Edits to a nanobody directed at the flagellar protein FliJ

Target, bacterial flagellar FliJ: MADLDPLIRFRKHTVDEKQKILSQLYRDAENLERQRQAIIDKMEREKKLAEEMNAPEALTYLGRYLEGARKKVKIYDAAIKKIEIRIVAAQEDIREAFAEQKKVEITQANRKAEEKKARDHKDDQEMDDIALDGFRRKKDE

Starting nanobody (VHH), numbered sequentially rather than by an antibody scheme: QVQLQESGGGLVQPGGSLRLSCAASGSTSSILSMGWYRQPPGKQREWVATIMRGGRKFYADSVKGRFAISRDNAKNTVYLQMNDLKPEDTAVYYCNAFVGSRLSWGQGTQVTVSS

Here is the predicted structure of the unmutated complex.
């Protein structure tokens, strides 16, 4: 029966690959959130400037600026929601990869335990045979 | 290396609440995200919630609206507030953290929801 160490190494590599995918999705989400927050921060600065000017033209500009900025924030929110769907799928992939790795590790541990048990039984038979052979020789003497 | 220690598990009645804590130590400045998985009796481990370094939060559908993940940066601690607990929320809850591309895991804390 073949050694399962190569399969265990393969399954560990698969887990690593799935973890890399999930970590990149988290980085992508963080980058999008950073950009979204930058827009929000600028919206607050523009509100303060318009309040300081306290002029009709400043309020009109602010209104148009905020309309455009809110649309950009919605685009980032939609992109983050798409990444959330991929995160859910990637989490399932990792769970499955861990389960498969564990199954192979358990199978090999069981096989090694059975091989040791068979080896110990063979050693016991060899000791019994030696004792019986020694008894028979002594009797013939 | 990042070490994670969970606490706050216990026995609670249905409809009750618990708050789990996960304290991180070691190279905590490199943490990308922290989160929670759970393993119900006789079932596979499943994802619950994640909080990113920048504060963005993600939840599994099964816990949305009932569980809330949060962070105390001063204590390097992430919390899972679990409200309206149900018997199906019974599980060992594991904290995890991404450091680079690798997951680190805590030892787990038992949550039991029973009369």
């Amino acid at each position: 029966m073949a050694d399962l160490d190569p399969l265990i190494r393969f399954r560990k590599h698969t887990v690593d690959e799935k973890q890399k995918i999930l970590s990149q999705l988290y980085r992508d989400a963080e980058n999008l959130e950073r950009q979204r927050q930058a827009i929000i921060d600028k919206m607050e600065r523009e509100k303060k400037l318009a309040e300081e000017m306290n002029a009709p033209e400043a309020l009109t500009y602010l209104g148009r600026y905020l309309e455009g900025a809110r649309k950009k924030v919605k685009i980032y929110d939609a992109a983050i929601k798409k990444i959330e769907i991929r995160i859910v799928a990637a989490q399932e992939d990792i769970r499955e990869a861990f389960a498969e790795q564990k199954k192979v590790e358990i199978t090999q541990a069981n096989r090694k335990a059975e091989e040791k048990k068979a080896r110990d039984h063979k050693d016991d038979q060899e000791m019994d045979d030696i004792a019986l052979d020694g008894f028979r020789r002594k009797k013939d003497e | 290396q990042v070490q994670l220690q969970e606490s706050g598990g216990g026995l609670v009645q249905p409809g009750g609440s618990l708050r789990l804590s996960c304290a991180a130590s070691g190279s905590t400045s490199s943490i990308l995200s922290m989160g929670w998985y759970r393993q119900p009796p006789g079932k596979q481990r499943e994802w619950v919630a994640t909080i990113m370094r920048g504060g963005r939060k993600f939840y599994a559908d099964s816990v949305k609206g009932r569980f809330a993940i949060s962070r105390d940066n001063a204590k390097n601690t992430v919390y899972l507030q679990m409200n309206d607990l149900k018997p199906e929320d019974t599980a060992v809850y594991y904290c995890n953290a991404f450091v680079g591309s690798r997951l680190s895991w805590g030892q787990g804390t038992q949550v039991t929801v029973s009369s």

All structures and binding outcomes described here were predicted computationally, and none was measured.

The first step, R56F + Y59W in the binder's CDR2, ranked far worse than the starting design, which remained the parent. Binder Arg56 had formed a salt bridge with target Glu33 and rested against Ile80, though it lay near the like-charged Arg36. Binder Tyr59 had only grazed target Glu84. The variant could not be placed reliably. Removing a positive charge beside an acidic surface was a plausible cause, but the edits were not separated.

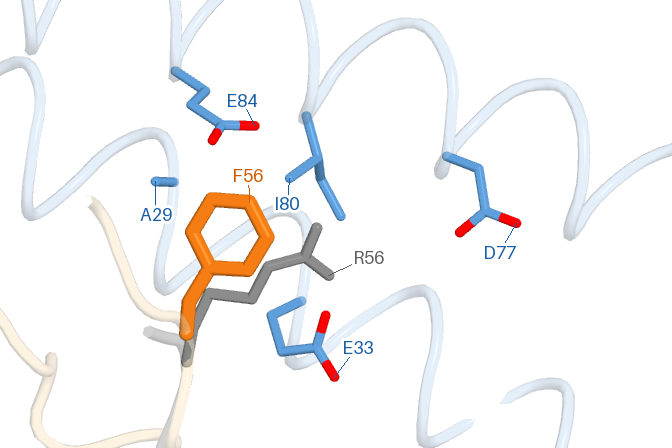
R56F near target Glu33, Asp77 and Ile80, with the old side chain gray, the new one orange and target residues blue. These views use one predicted model apiece and draw its polar contacts as dashes; the text goes by what most predictions agree on, which may be fewer bonds.

With L32I + G54S, the modelled interaction became stronger. In CDR1, Ile32 kept the leucine's contacts with target Ser23 and Arg27 but left Tyr26. In CDR2, where glycine had scarcely reached the target, Ser54 hydrogen-bonded to Glu30 through both backbone and side chain and lay against Glu33. A small hydroxyl group suits such an acidic patch, although either edit could have contributed. The variant became the parent.

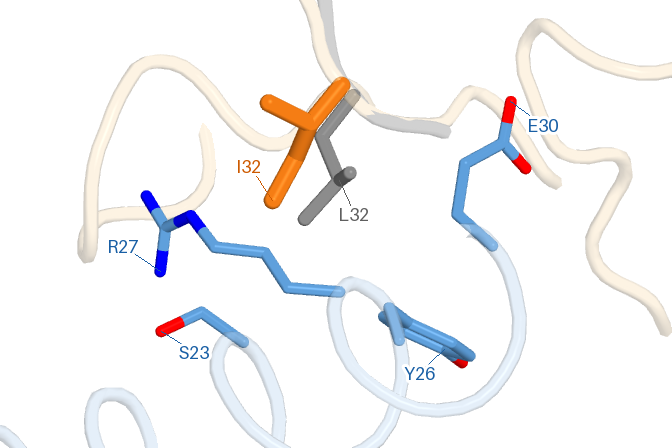
L32I beside target Ser23, Tyr26 and Arg27.

The predicted effect of F98I + S101F in CDR3 was strongly negative. The binder's Phe98 had covered target Gln19, Leu22, Ser23 and Tyr26, while its Ser101 sat against Lys20. No dependable complex emerged, leaving it unclear whether the smaller residue at 98, the bulkier one at 101 or both were responsible. Neither edit was kept.

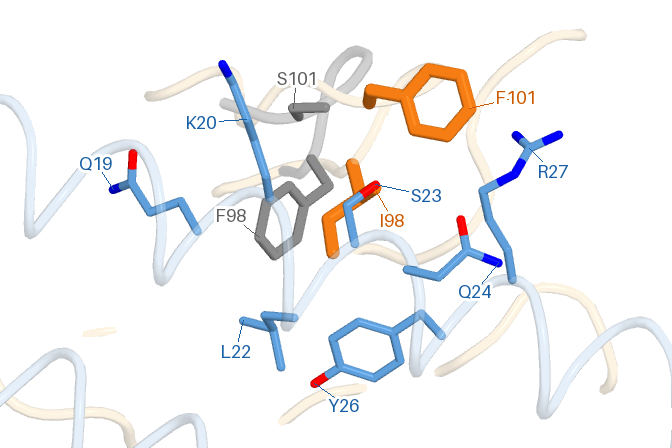
F98I + S101F near target Gln19, Lys20, Ser23 and Tyr26.

F58V + R102Y ranked much worse and was discarded. Binder Phe58 in CDR2 had spanned target Tyr26, Ala29, Ile80, Glu84 and Ile87, and Arg102 in CDR3 had paired with target Asp16. The variant's placement was uncertain. Valine was probably too small to cover this largely hydrophobic patch, but the charge pair was removed at the same time.

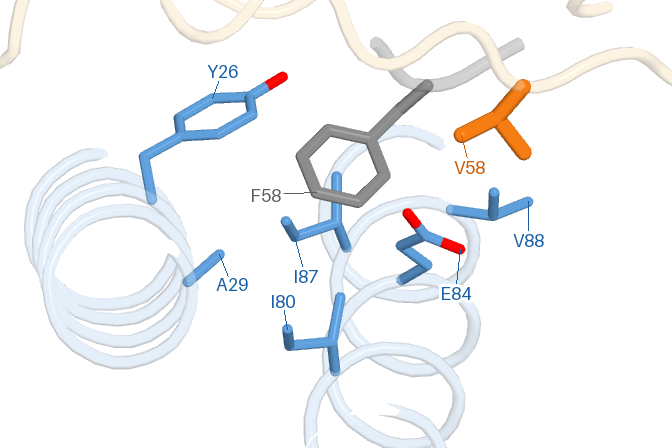
F58V facing target Tyr26, Ile80 and Ile87.

The single edit F98S greatly weakened the modelled interaction and was rejected. Binder Ser98 hydrogen-bonded to target Ser23 and still touched Tyr26, but no longer reached Gln19 or Leu22. Farther away, framework residues Tyr37 and Trp47 lost their close fit against target Gln91 and Val88, respectively. The cost may therefore have involved a wider readjustment as well as the local change.

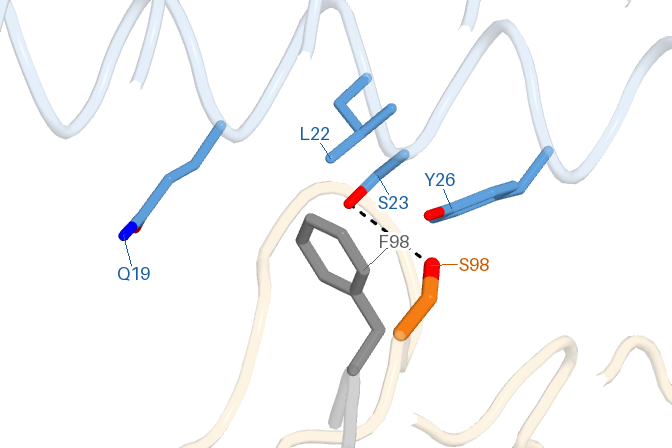
F98S with target Gln19, Leu22, Ser23 and Tyr26.

The next step, R53L + R56K in CDR2, had a large negative predicted effect. Binder Leu53 made a backbone hydrogen bond to target Glu30, which the arginine had hardly contacted. Lys56 paired with target Glu84, abandoning Glu33 and Ile80, and some framework packing was lost. This suggested that positive charge alone might not replace the reach and flat guanidinium group of Arg56, although Leu53 could also have mattered. The parent was retained.

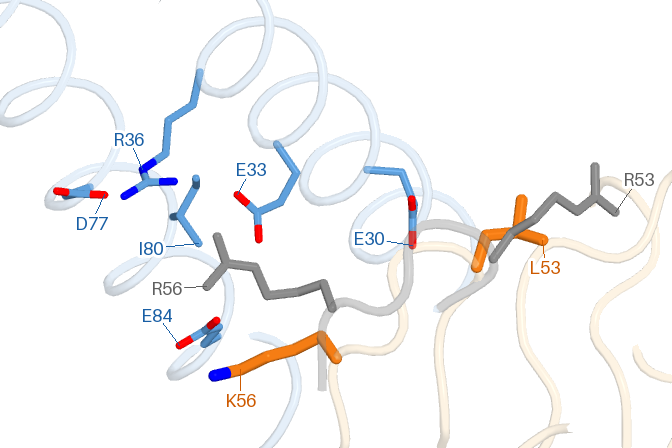
R53L + R56K near target Glu30, Glu33, Ile80 and Glu84.

T50S + L103W ranked far below the parent and was dropped. In CDR2, Thr50 had both hydrogen-bonded to and nestled against target Tyr26, whereas Ser50 only brushed it and Gln91. In CDR3, Leu103 had been marginally in contact with target Gln19, but Trp103 reached Tyr26 and hydrogen-bonded to Ser23. The binder shifted, losing the contacts of Ile32 with target Ser23 and Arg27 and the backbone bond from Ser54 to Glu30. The new tryptophan contacts apparently did not compensate.

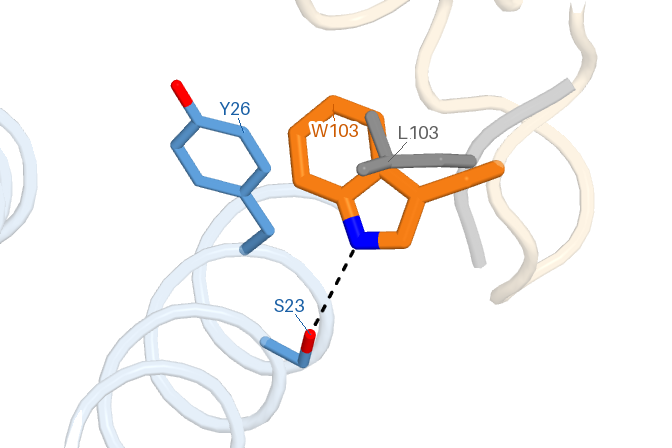
L103W with target Ser23 and Tyr26, the old binder superimposed on the new pose.

For F58W + L103W, the modelled interaction was weaker, and the parent stood. Binder Trp58 kept most of the phenylalanine's contacts and hydrogen-bonded to target Glu84, but lost Ile80. The salt bridge from binder Lys64 to Glu84 also disappeared. Trp103 now lay against target Gln19 and Leu22, while binder Phe98 left Gln19. The larger rings seemed to compete with their neighbors for existing partners.

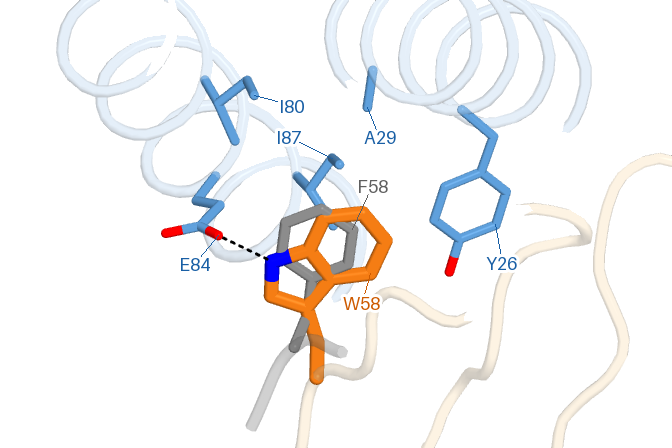
F58W among target Tyr26, Ile80, Glu84 and Ile87.

S33T + R53K had a positive predicted effect and became the new parent. In CDR1, Thr33 settled against target Tyr26, which the serine had barely reached. In CDR2, Lys53 remained at the fringe of target Glu30, like the arginine before it. Binder Tyr37 and Phe58 lost some packing. Threonine's extra methyl group against the aromatic ring offered a plausible explanation, though neither edit was tried alone.

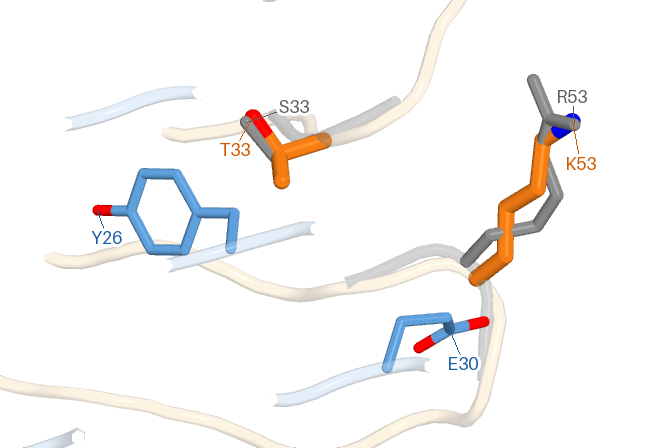
S33T + R53K beside target Tyr26 and Glu30.

M52L in CDR2 ranked better and was carried forward. Binder Leu52 contacted the same target residues as the methionine: Tyr26, Ala29 and Glu30. Elsewhere, binder Lys53 gained a backbone hydrogen bond to Glu30, and framework Gln44 bonded to and leaned on target Arg95, while Trp47 left Val88. The branched, less flexible leucine may have seated the loop more favorably while preserving its hydrophobic contacts.

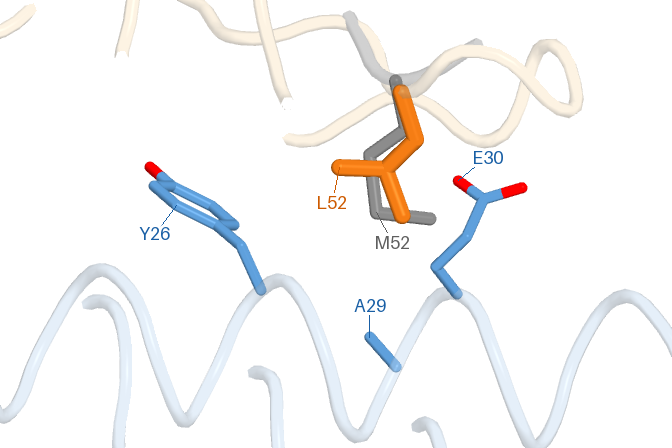
M52L against target Tyr26, Ala29 and Glu30.

The predicted effect of L52E + S101N was sharply negative, so neither edit was adopted. No reliable binding arrangement was found. Binder Glu52 would have brought a negative charge next to target Glu30, where leucine had covered Tyr26 and Ala29, and this was a likely source of trouble. The effect of replacing binder Ser101, next to target Lys20, could not be distinguished.

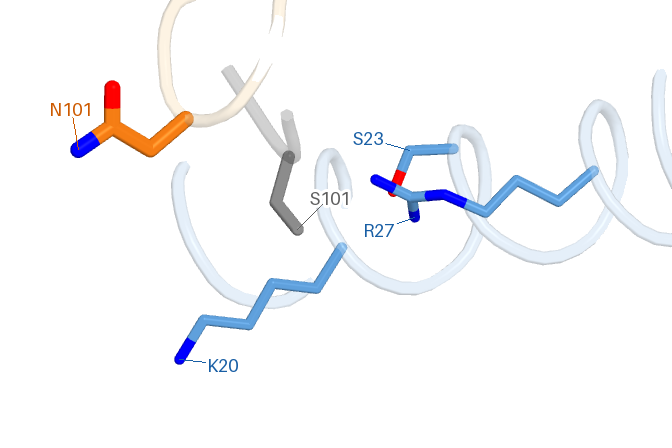
S101N near target Lys20, Ser23 and Arg27, the variant superimposed on the earlier design's pose.

L52V + S54W in CDR2 left the modelled interaction much weaker and was set aside. The shorter Val52 touched target Tyr26 but no longer Ala29 or Glu30. Trp54 lay along target Glu30 and Arg34 and kept the backbone hydrogen bond, but lost the serine's side-chain bond to Glu30 and its contact with Glu33. Binder Gln44 also released target Arg95. Both edits removed contacts, so either could have been costly.

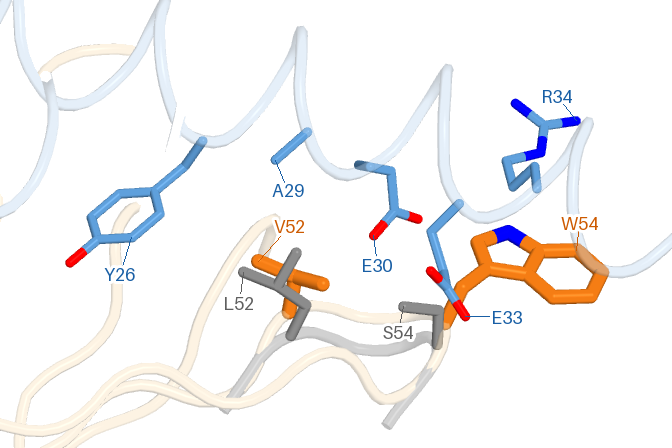
L52V + S54W with target Tyr26, Ala29, Glu30 and Arg34.

R102H in CDR3 ranked about level with the parent and was not taken up. Binder His102 only skimmed target Gln19, and the arginine's salt bridge to Asp16 vanished, as did a backbone hydrogen bond from binder Leu103 to Gln19. These peripheral interactions appeared dispensable. In hindsight, this pointed toward F58V in the earlier F58V + R102Y step, although tyrosine at 102 was never tested alone.

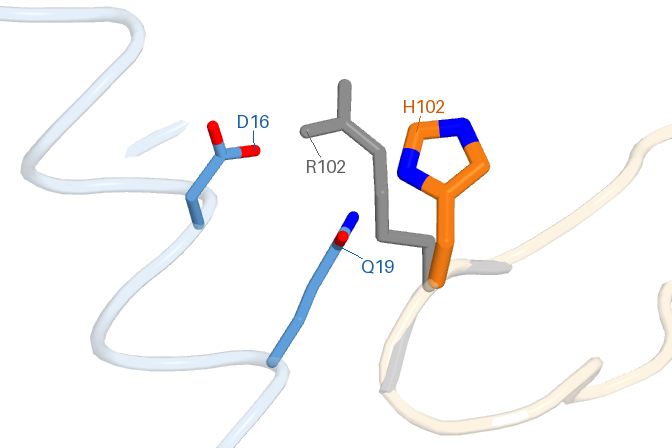
R102H near target Asp16 and Gln19.

F98T had an essentially neutral predicted effect, and the parent was unchanged. Binder Thr98 gave up the ring's broad coverage and made only faint contact with target Ser23. Binder Gln44, Lys53 and Leu103 lost hydrogen bonds, while Trp47 regained target Val88. An aromatic residue at 98 was thus not essential in this parent. The contacts did not explain why threonine was tolerated here when serine had been so costly in an earlier parent.

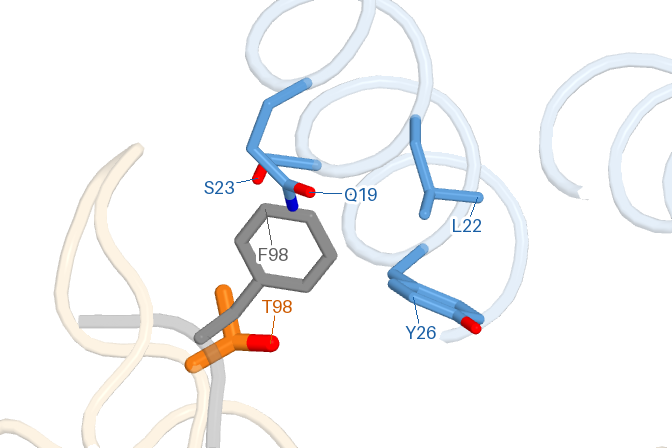
F98T with target Gln19, Leu22, Ser23 and Tyr26.

With T50F, the modelled interaction weakened greatly, and the edit was rejected. Binder Phe50 pressed against target Tyr26 and Gln91 but could not make the threonine's hydrogen bond to Tyr26. Binder Arg56 gained a salt bridge to target Glu84 as Lys64 lost one, and Phe58 left target Ala29. Together with the T50S variant, this suggested that the site needed both threonine's hydroxyl group and its particular size.

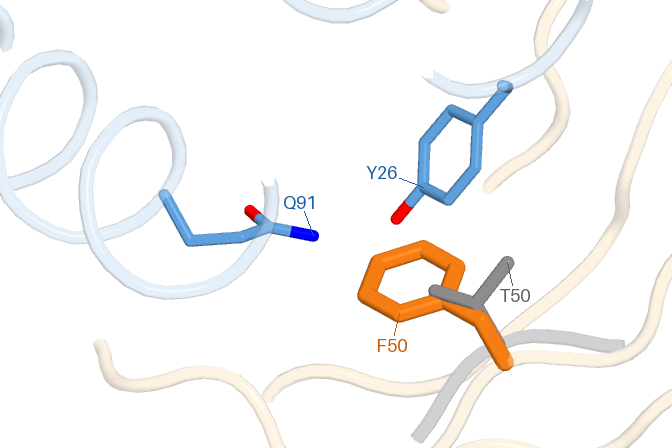
T50F between target Tyr26 and Gln91.

F58Q + G100Y ranked far worse and went no further. The complex could not be modelled with confidence. Binder Gln58 would have placed a polar amide on the patch formed by target Tyr26, Ile80 and Ile87. In CDR3, Gly100 had made a backbone hydrogen bond to target Arg27, and tyrosine may have crowded that approach or altered the loop. Either change could have accounted for the result.

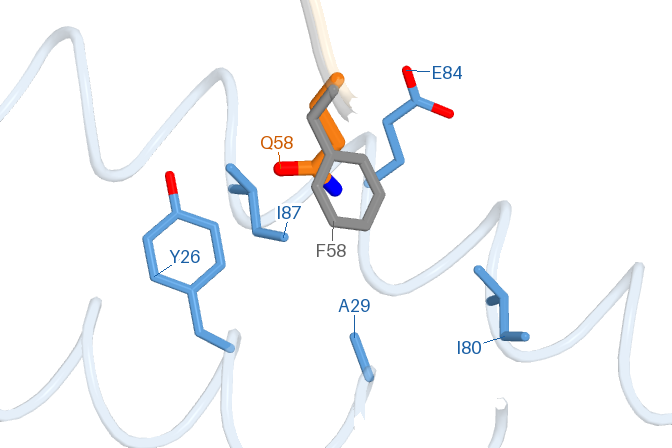
F58Q near target Tyr26, Ile80 and Ile87, the variant superimposed on the earlier design's pose.

The predicted effect of T33V + F98S was negative, and the parent was kept. Binder Val33 touched target Tyr26 as threonine had, but Ser98 made no lasting contact with the target. Binder Ile32 lost target Arg27, and Gln44 and Lys53 lost hydrogen bonds. Serine at 98 was the natural suspect given its earlier result, but valine also removed a hydroxyl group, and the similar losses with F98T had carried no clear penalty.

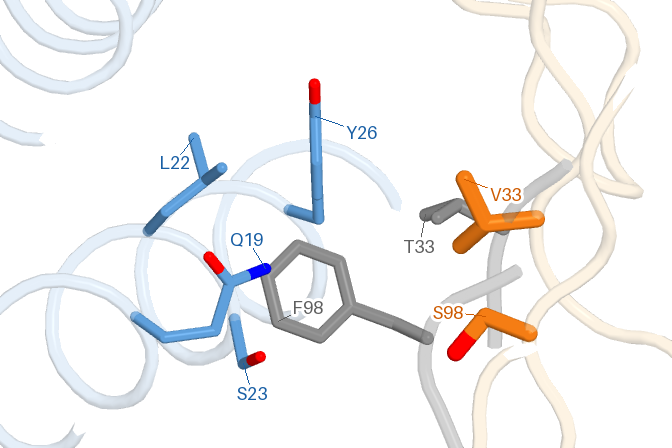
T33V + F98S, with target Gln19, Leu22, Ser23 and Tyr26 drawn.

F98Y left the modelled interaction about as strong as before and was not adopted. Binder Tyr98 preserved the ring's contacts with target Gln19, Leu22, Ser23 and Tyr26 and added a hydrogen bond to the Gln19 backbone. However, binder Leu103 lost its own bond to Gln19, and framework Trp105 left the target's Phe98. The gains and losses may simply have cancelled.

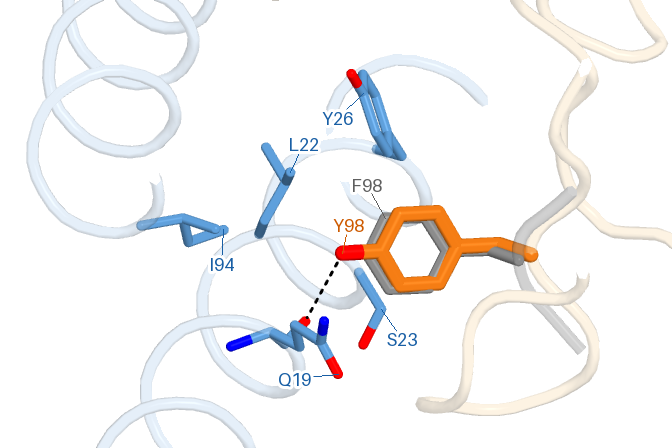
F98Y among target Gln19, Leu22, Ser23 and Tyr26.

The best design overall carried L32I + S33T + M52L + R53K + G54S. It ranked far better than the starting nanobody, and its interface was predicted with confidence.

Final sequence: QVQLQESGGGLVQPGGSLRLSCAASGSTSSIITMGWYRQPPGKQREWVATILKSGRKFYADSVKGRFAISRDNAKNTVYLQMNDLKPEDTAVYYCNAFVGSRLSWGQGTQVTVSS

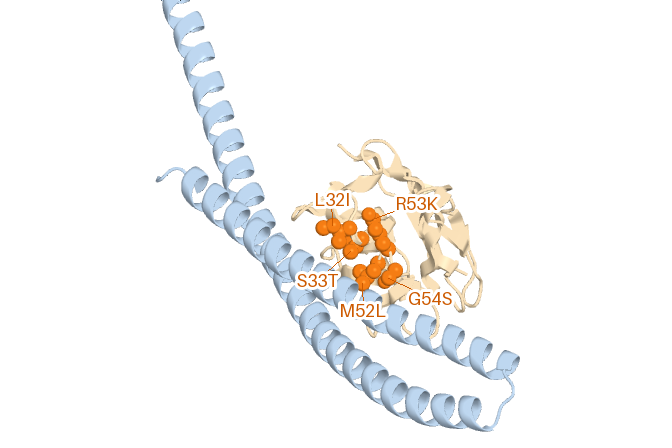
The final complex, with the target pale blue, the binder pale orange and side chains that differ from the start as orange spheres.

The predictions favored a binder fitted closely around Tyr26 on FliJ's helical surface. That meant compact residues at binder positions 33 and 50, with Thr50 supplying a hydrogen bond, leucine at 52, and phenylalanine at 58 extending to target Ile80 and Ile87. The target's acidic residues were matched by a small hydrogen-bonding Ser54 at Glu30, Arg56 at Glu33 and Asp77, and Lys64 at Glu84. Binder Ile32 and the Gly100 backbone engaged target Arg27, while the unedited framework residues Tyr37, Trp47 and Gln44 held Gln91 and Arg95.

CDR3 allowed some latitude: position 98 accepted tyrosine or threonine, though not serine, and 102 accepted histidine. The predictions argued most directly against a bulky ring at 50. With less certainty, because the edits came in pairs, they also disfavored small or polar residues at 58, an acidic or shorter residue at 52, replacement of Arg56, and tryptophan at 54 or 103. Modest changes in CDR1 and CDR2 that preserved the surrounding contacts fared best.